# Fitting a helical minibinder to Mediator subunit 21

A lone histidine stood among the leucines, valines and charged side chains of the target's helical binding surface. The target was a protein from an unclassified Variovorax, annotated as Mediator of RNA polymerase II transcription subunit 21, and its partner was a two-helix minibinder of 74 residues. All structures and binding outcomes here came from a predictive model, and none was measured.

Target sequence: MTASKSTPTTTPPPLEQALTQTQDVQQRLNSGAQELFVVSEVLKQEIPPEARTSDVAQALEKHEALEEKVQECADDLEDVTRALAQEVSKRRKLEKRLDEVELARPESESMND

Starting binder: MDIRRLIEPLAELESLLAEDALLLIVLLRGSGGGGGDRVRRAIERVLEYFEDVRKSTIRILKELEEEEEEDDHD

Each design was made by mutating the incumbent, the best binder so far, and was then compared with it. Mutated residues always belonged to the binder.

## The two ends of the hydrophobic face

The first design carried Val39→Thr, early in the binder's second helix, where the valine rested against target Val39 and Val42. Predicted binding was far weaker, and the starting binder remained the incumbent. The model could not place the variant reliably. Threonine nearly matches valine in shape, so the likely cost was a hydroxyl group in a greasy patch.

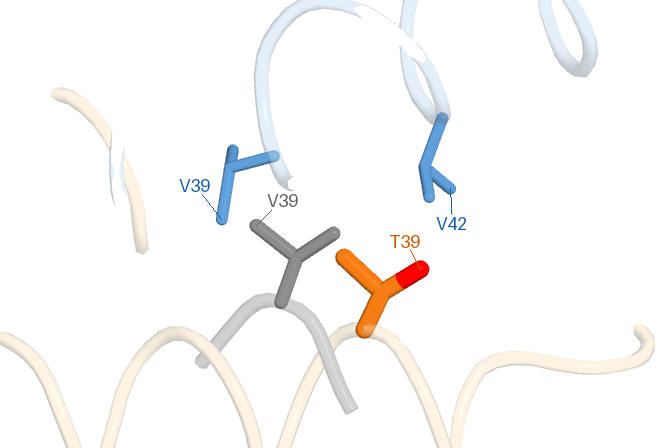
Val39→Thr overlaid on the incumbent's pose, with the old side chain gray, the new one orange, and target Val39 and Val42 blue. In every panel, a dashed line is a polar contact in that particular model; the discussion ignores those that don't recur across predictions.

Leu6→Gln changed a first-helix residue that touched target Leu77. This design was predicted to bind more tightly and became the incumbent. Gln6 lay against target Asp76 and Val80, while binder Ile7 reached target Val80 and binder Leu10 reached target Leu29 and Leu77, although other contacts lapsed. Glutamine may have suited this partly polar edge better than leucine.

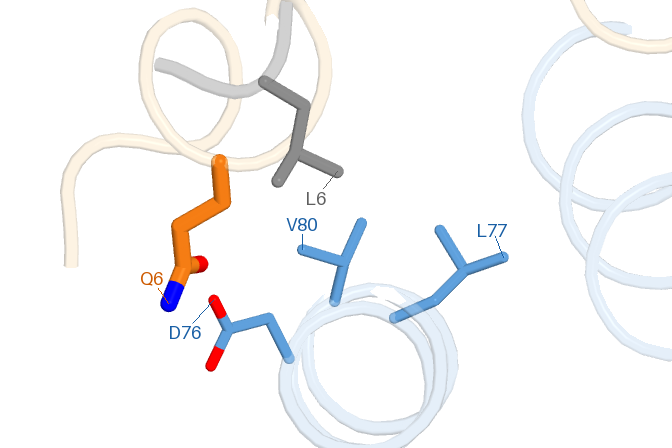
Leu6→Gln beside target Asp76, Leu77 and Val80.

Leu13→His and Leu23→Ile came together. Leu13 had nestled among target Lys69, Val70 and Cys73, and Leu23 had met target Ala59. The pair was predicted to be severely damaging and was dropped. No dependable complex emerged. A polar ring at position 13 or a β-branched side chain at 23 could have disturbed packing, but their effects could not be separated.

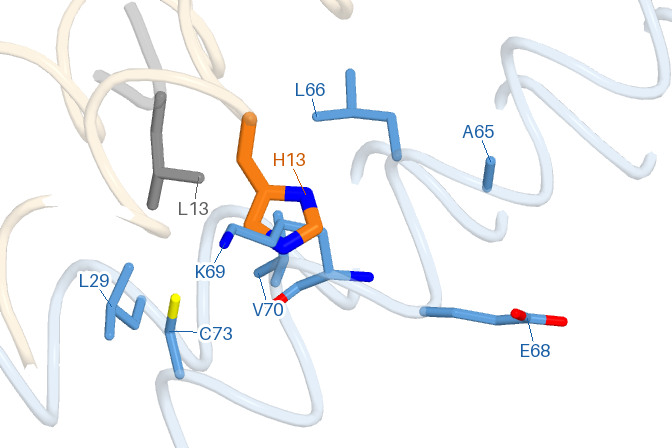
Leu13→His overlaid on the incumbent's pose, near target Lys69, Val70 and Cys73.

## Along the binder's second helix

Ala42→His enlarged a residue that only grazed target Glu35 and Val39. The mutation was predicted to be tolerated, with no clear gain, so alanine stayed. The histidine formed a hydrogen bond with target Glu35 and touched target Val38 and Val39. Losses elsewhere, including the contact between binder Val46 and target Gly32, may have offset these additions.

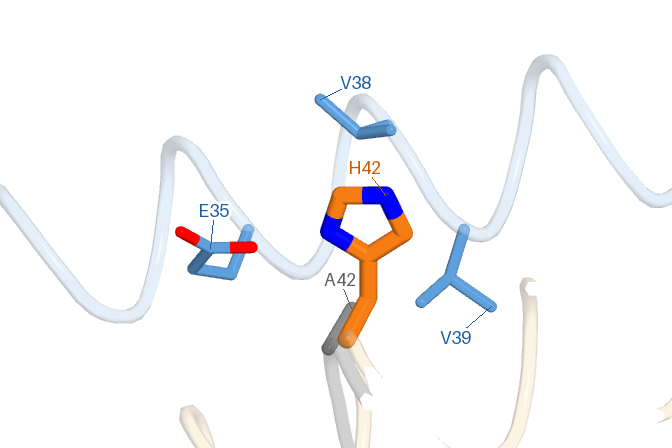
Ala42→His with target Glu35, Val38 and Val39.

The next design, Ala42→Trp, replaced the same lightly engaged alanine. It was predicted to bind much more weakly and was set aside. Its placement was uncertain, but since histidine had been accommodated, the larger indole ring plausibly exceeded the available room.

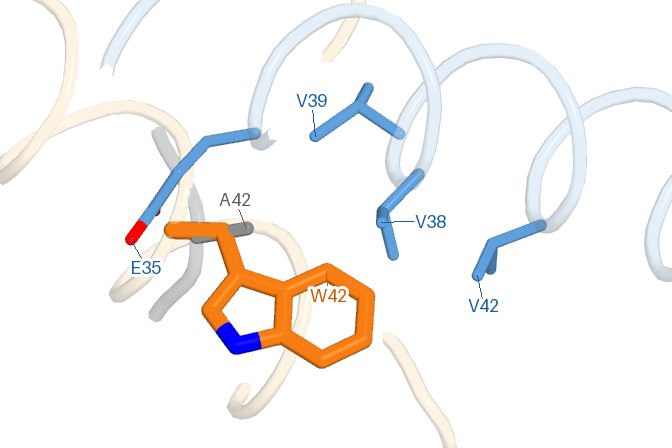
Ala42→Trp with target Glu35, Val38, Val39 and Val42.

Phe50→Arg exchanged an aromatic ring that leaned on target Val70 for a charged side chain. This was predicted to destabilize the complex greatly, and phenylalanine was kept. There was no trustworthy structure to inspect, though burying a charge against a nonpolar surface was a likely penalty.

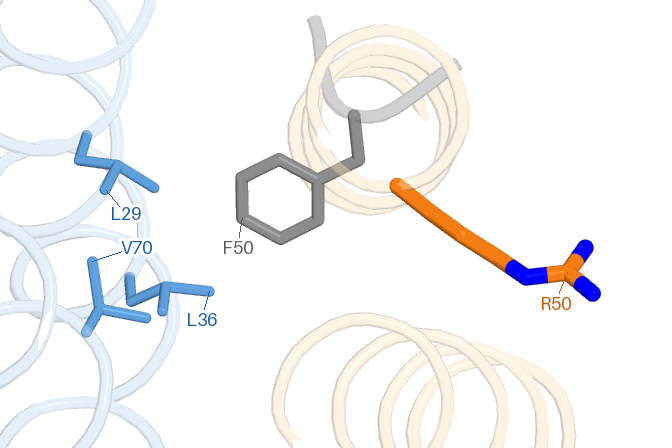
Phe50→Arg near target Leu29, Leu36 and Val70.

One turn farther along, Val53→Asn altered a residue in contact with target Val25 and Arg28. Predicted binding was stronger, making this the new incumbent. Asn53 kept both contacts and added a hydrogen bond to target Arg28, which also bonded to binder Ser56 but lost its salt bridge with binder Asp52. Elsewhere, binder Glu12 formed a salt bridge with target Lys69. The amide probably helped by offering the arginine a hydrogen-bond acceptor, which valine lacks.

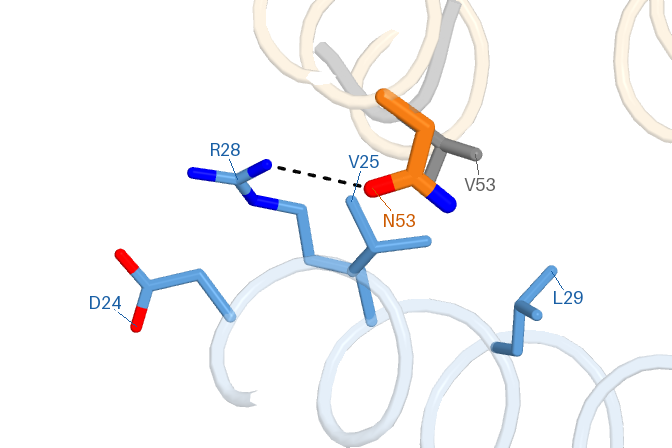
Val53→Asn among target Asp24, Val25, Arg28 and Leu29.

In Ile60→Met, the original side chain sat against target Gln21 and Thr22. The design was predicted to bind far more weakly and was discarded, with no reliable pose to explain why. Perhaps flexible methionine could not reproduce the compact fit of branched isoleucine, even though both are hydrophobic.

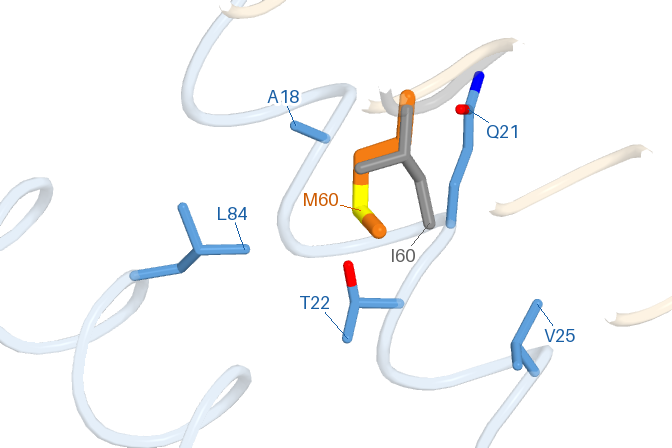
Ile60→Met near target Ala18, Gln21, Thr22 and Val25.

## Around target His63 and Leu66

Back on the first helix, Leu17→Asn replaced a side chain touching target Leu66. The mutation was predicted to be highly damaging and was not retained. The model found no convincing arrangement for the complex. Asparagine is shorter, more polar and less comfortable in a helix than leucine, and any of these differences could have mattered.

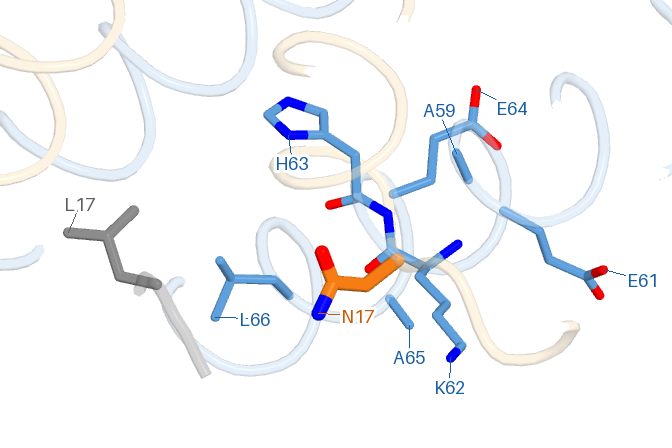
Leu17→Asn overlaid on the incumbent's pose, near target Lys62, His63 and Leu66.

Another design combined Leu16→Asp with Val46→Lys. Leu16 had contacted target Leu66 and Lys69, while Val46 had fitted against target Gly32, Glu35 and Leu36. Predicted binding was much weaker, so the incumbent stood. The new contacts could not be established. Both mutations put charge where nonpolar side chains had packed, and either might have been responsible.

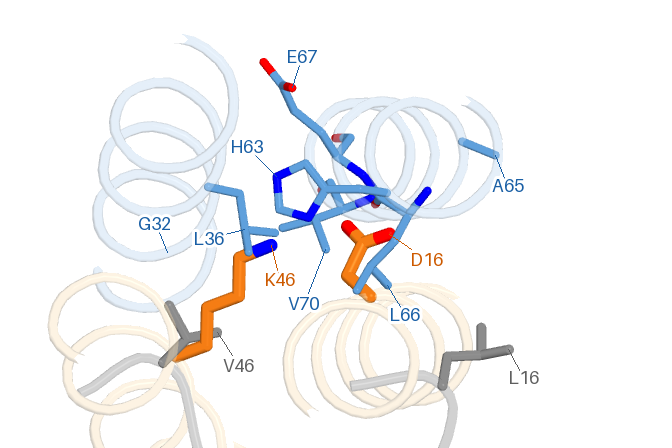
Leu16→Asp and Val46→Lys overlaid on the incumbent's pose, with target Gly32, Leu36, His63 and Leu66.

Leu24→Glu changed a binder residue that met target Leu43. It was predicted to destabilize the complex severely, and leucine remained. Although the variant's position was doubtful, a reasonable inference was that a carboxylate would have to shed water beside the target leucine with little in return.

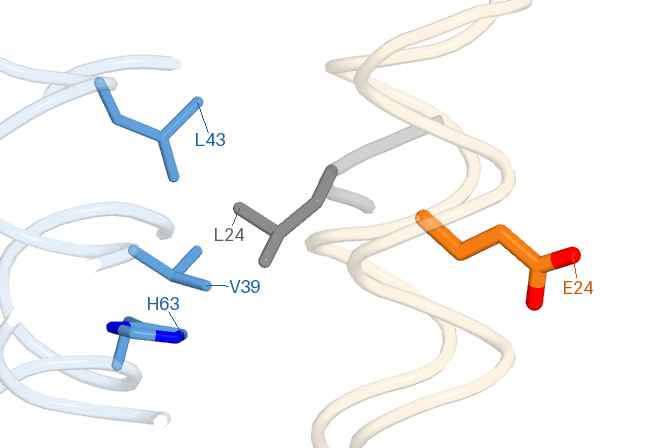
Leu24→Glu with target Val39, Leu43 and His63.

## The outer patches at target Ala59 and Arg91

Leu23→Val and Glu67→Gln were made at opposite ends of the interface. Leu23 had touched target Ala59, and Glu67 had formed a salt bridge with target Arg91. Together they were predicted to be advantageous, and both entered the incumbent. Val23 only brushed target Ala59, whereas Gln67 lay against target Pro14, Leu15 and Arg91 and hydrogen-bonded to the Leu15 backbone. Binder Asp71 took over the salt bridge, and binder Ser31 gained a hydrogen bond to target Glu46. These contacts suggested a useful role for the neutral amide, but neither mutation was tested alone.

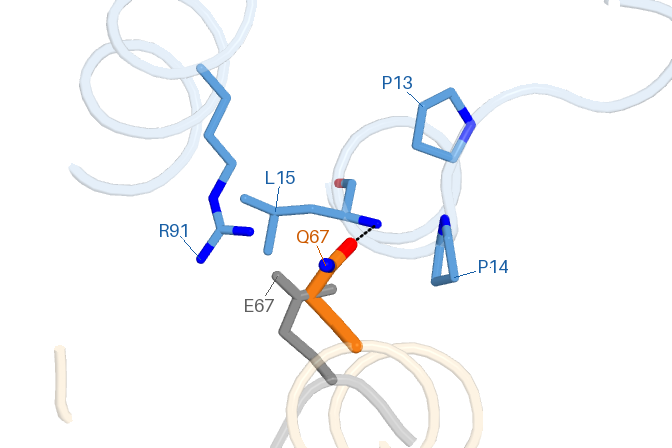
Glu67→Gln beside target Pro13, Pro14, Leu15 and Arg91.

## The central face and its flanks

Gln6→Met was paired with Leu13→Val. In the incumbent, Gln6 touched target Val80, and Leu13 touched target Lys69 and Val70. This design was predicted to bind much more weakly and was rejected. It yielded no credible pose. Valine may have been too short to fill the leucine's space, or methionine may have undone the benefit of a polar residue at position 6.

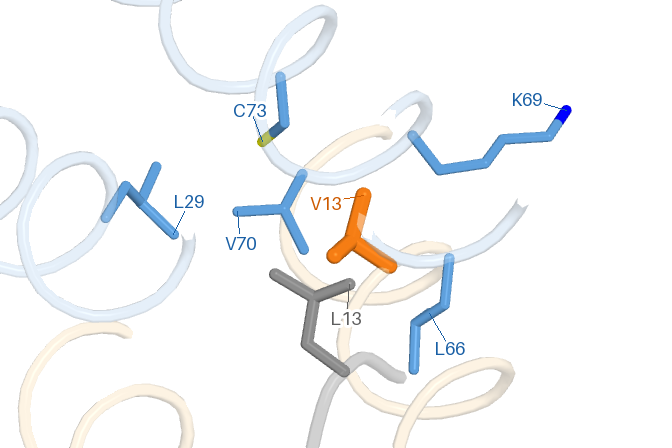
Leu13→Val among target Leu66, Lys69, Val70 and Cys73.

Leu17→Phe and Tyr49→Phe placed a new phenylalanine on each helix. Leu17 had rested on target Leu66, and Tyr49 had lain across target Arg28, Ser31 and Gly32. The combination was predicted to be very damaging, and neither mutation was kept. Without a dependable structure, extra bulk at position 17 and the missing hydroxyl at 49 both remained possible causes.

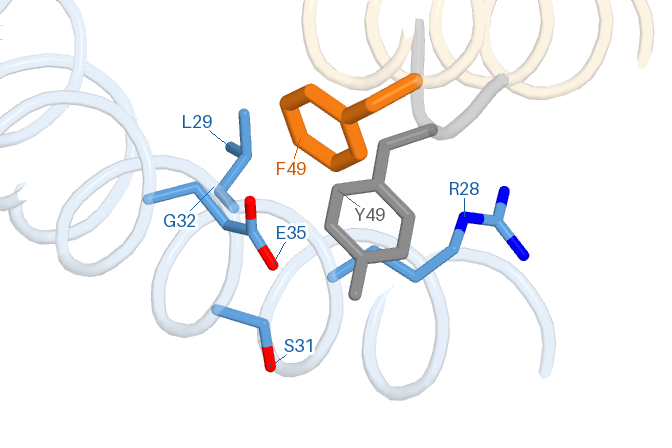
Tyr49→Phe near target Arg28, Ser31, Gly32 and Glu35.

Tyr49→Ala then changed that tyrosine alone, over the same target patch. Predicted binding was far weaker, and tyrosine stayed. The model could not settle on a complex. Because glycine has no side chain, target Gly32 probably offered a shallow hollow that a ring could cover and a methyl group could not.

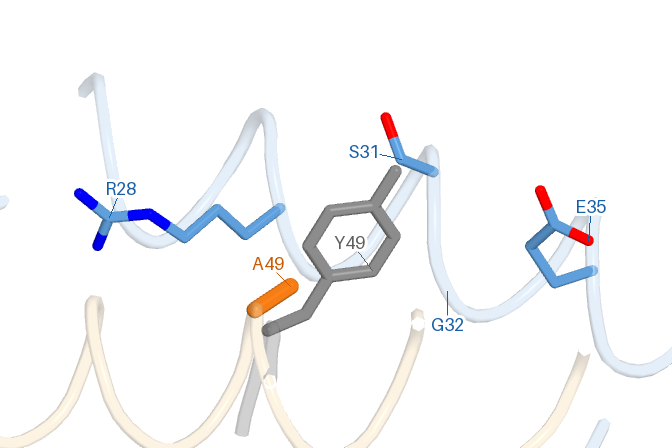
Tyr49→Ala overlaid on the incumbent's pose, with target Arg28, Ser31, Gly32 and Glu35.

## Toward either end of the second helix

Ser56→Thr accompanied Glu63→Ile. Ser56 had hydrogen-bonded to target Gln21 and Arg28, while Glu63 had contacted target Pro14, Gln17 and Ala18. The pair was predicted to destabilize the complex greatly and was left behind. Thr56 kept the bond to target Arg28 and touched target Gln21 and Val25, but no longer hydrogen-bonded to Gln21. Ile63 lost touch with target Ala18, and binder Gln67 lost its bond to the target Leu15 backbone. Disruption of these polar contacts may have caused the decline, though neither mutation could be singled out.

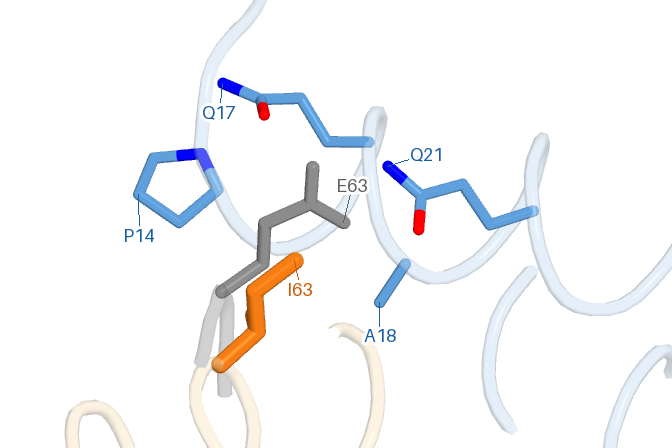
Glu63→Ile with target Pro14, Gln17, Ala18 and Gln21.

Ile43→Leu reshaped a side chain that scarcely reached target Val39. Predicted binding was essentially unchanged, so the incumbent was retained. Leu43 made fuller contact with that valine, while binder Glu12 packed less closely against target Lys69. These small changes may simply have balanced out.

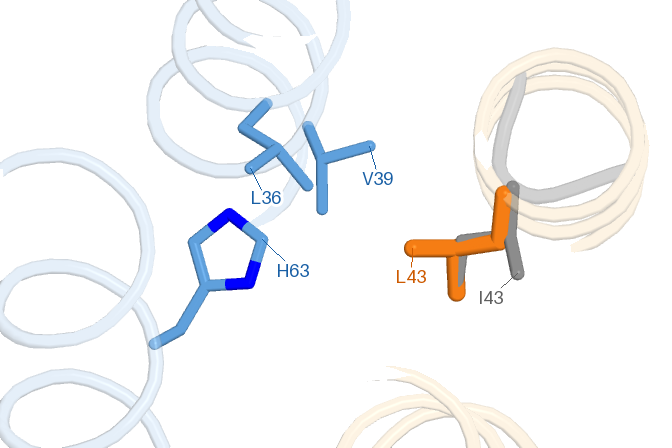
Ile43→Leu near target Leu36, Val39 and His63.

## The whole interface

The best design overall carried Leu6→Gln, Leu23→Val, Val53→Asn and Glu67→Gln, and it was predicted to bind far more tightly than the starting binder.

Final binder: MDIRRQIEPLAELESLLAEDALVLIVLLRGSGGGGGDRVRRAIERVLEYFEDNRKSTIRILKELEEQEEEDDHD

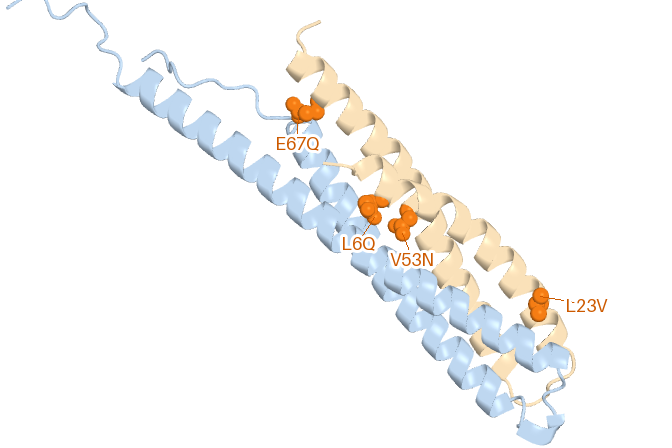
The final complex, with the target pale blue, the binder pale orange, and side chains that differ from the start as orange spheres.

The predictions favored a binder with a closely fitted hydrophobic face. Single mutations argued for keeping aliphatic side chains at binder Leu17, Leu24, Val39 and Ile60, and aromatic rings at Tyr49 and Phe50. Binder Leu13, Leu16 and Val46 appeared to belong to the same face, though they were changed only in paired mutations. The hydrogen bond from binder Asp20 to target His63 persisted but was never tested.

Around that face, the predictions favored neutral amides on the binder: Gln6 beside target Val80, Asn53 beside target Arg28 and, in company with Val23, Gln67 at the target Leu15 backbone. Binder positions 42 and 43 allowed some variation without benefit. The changes to avoid, on this computed evidence, were adding charge or polarity within the hydrophobic face, putting tryptophan at position 42 or methionine at 60, removing the ring at 49, and combining threonine at 56 with isoleucine at 63.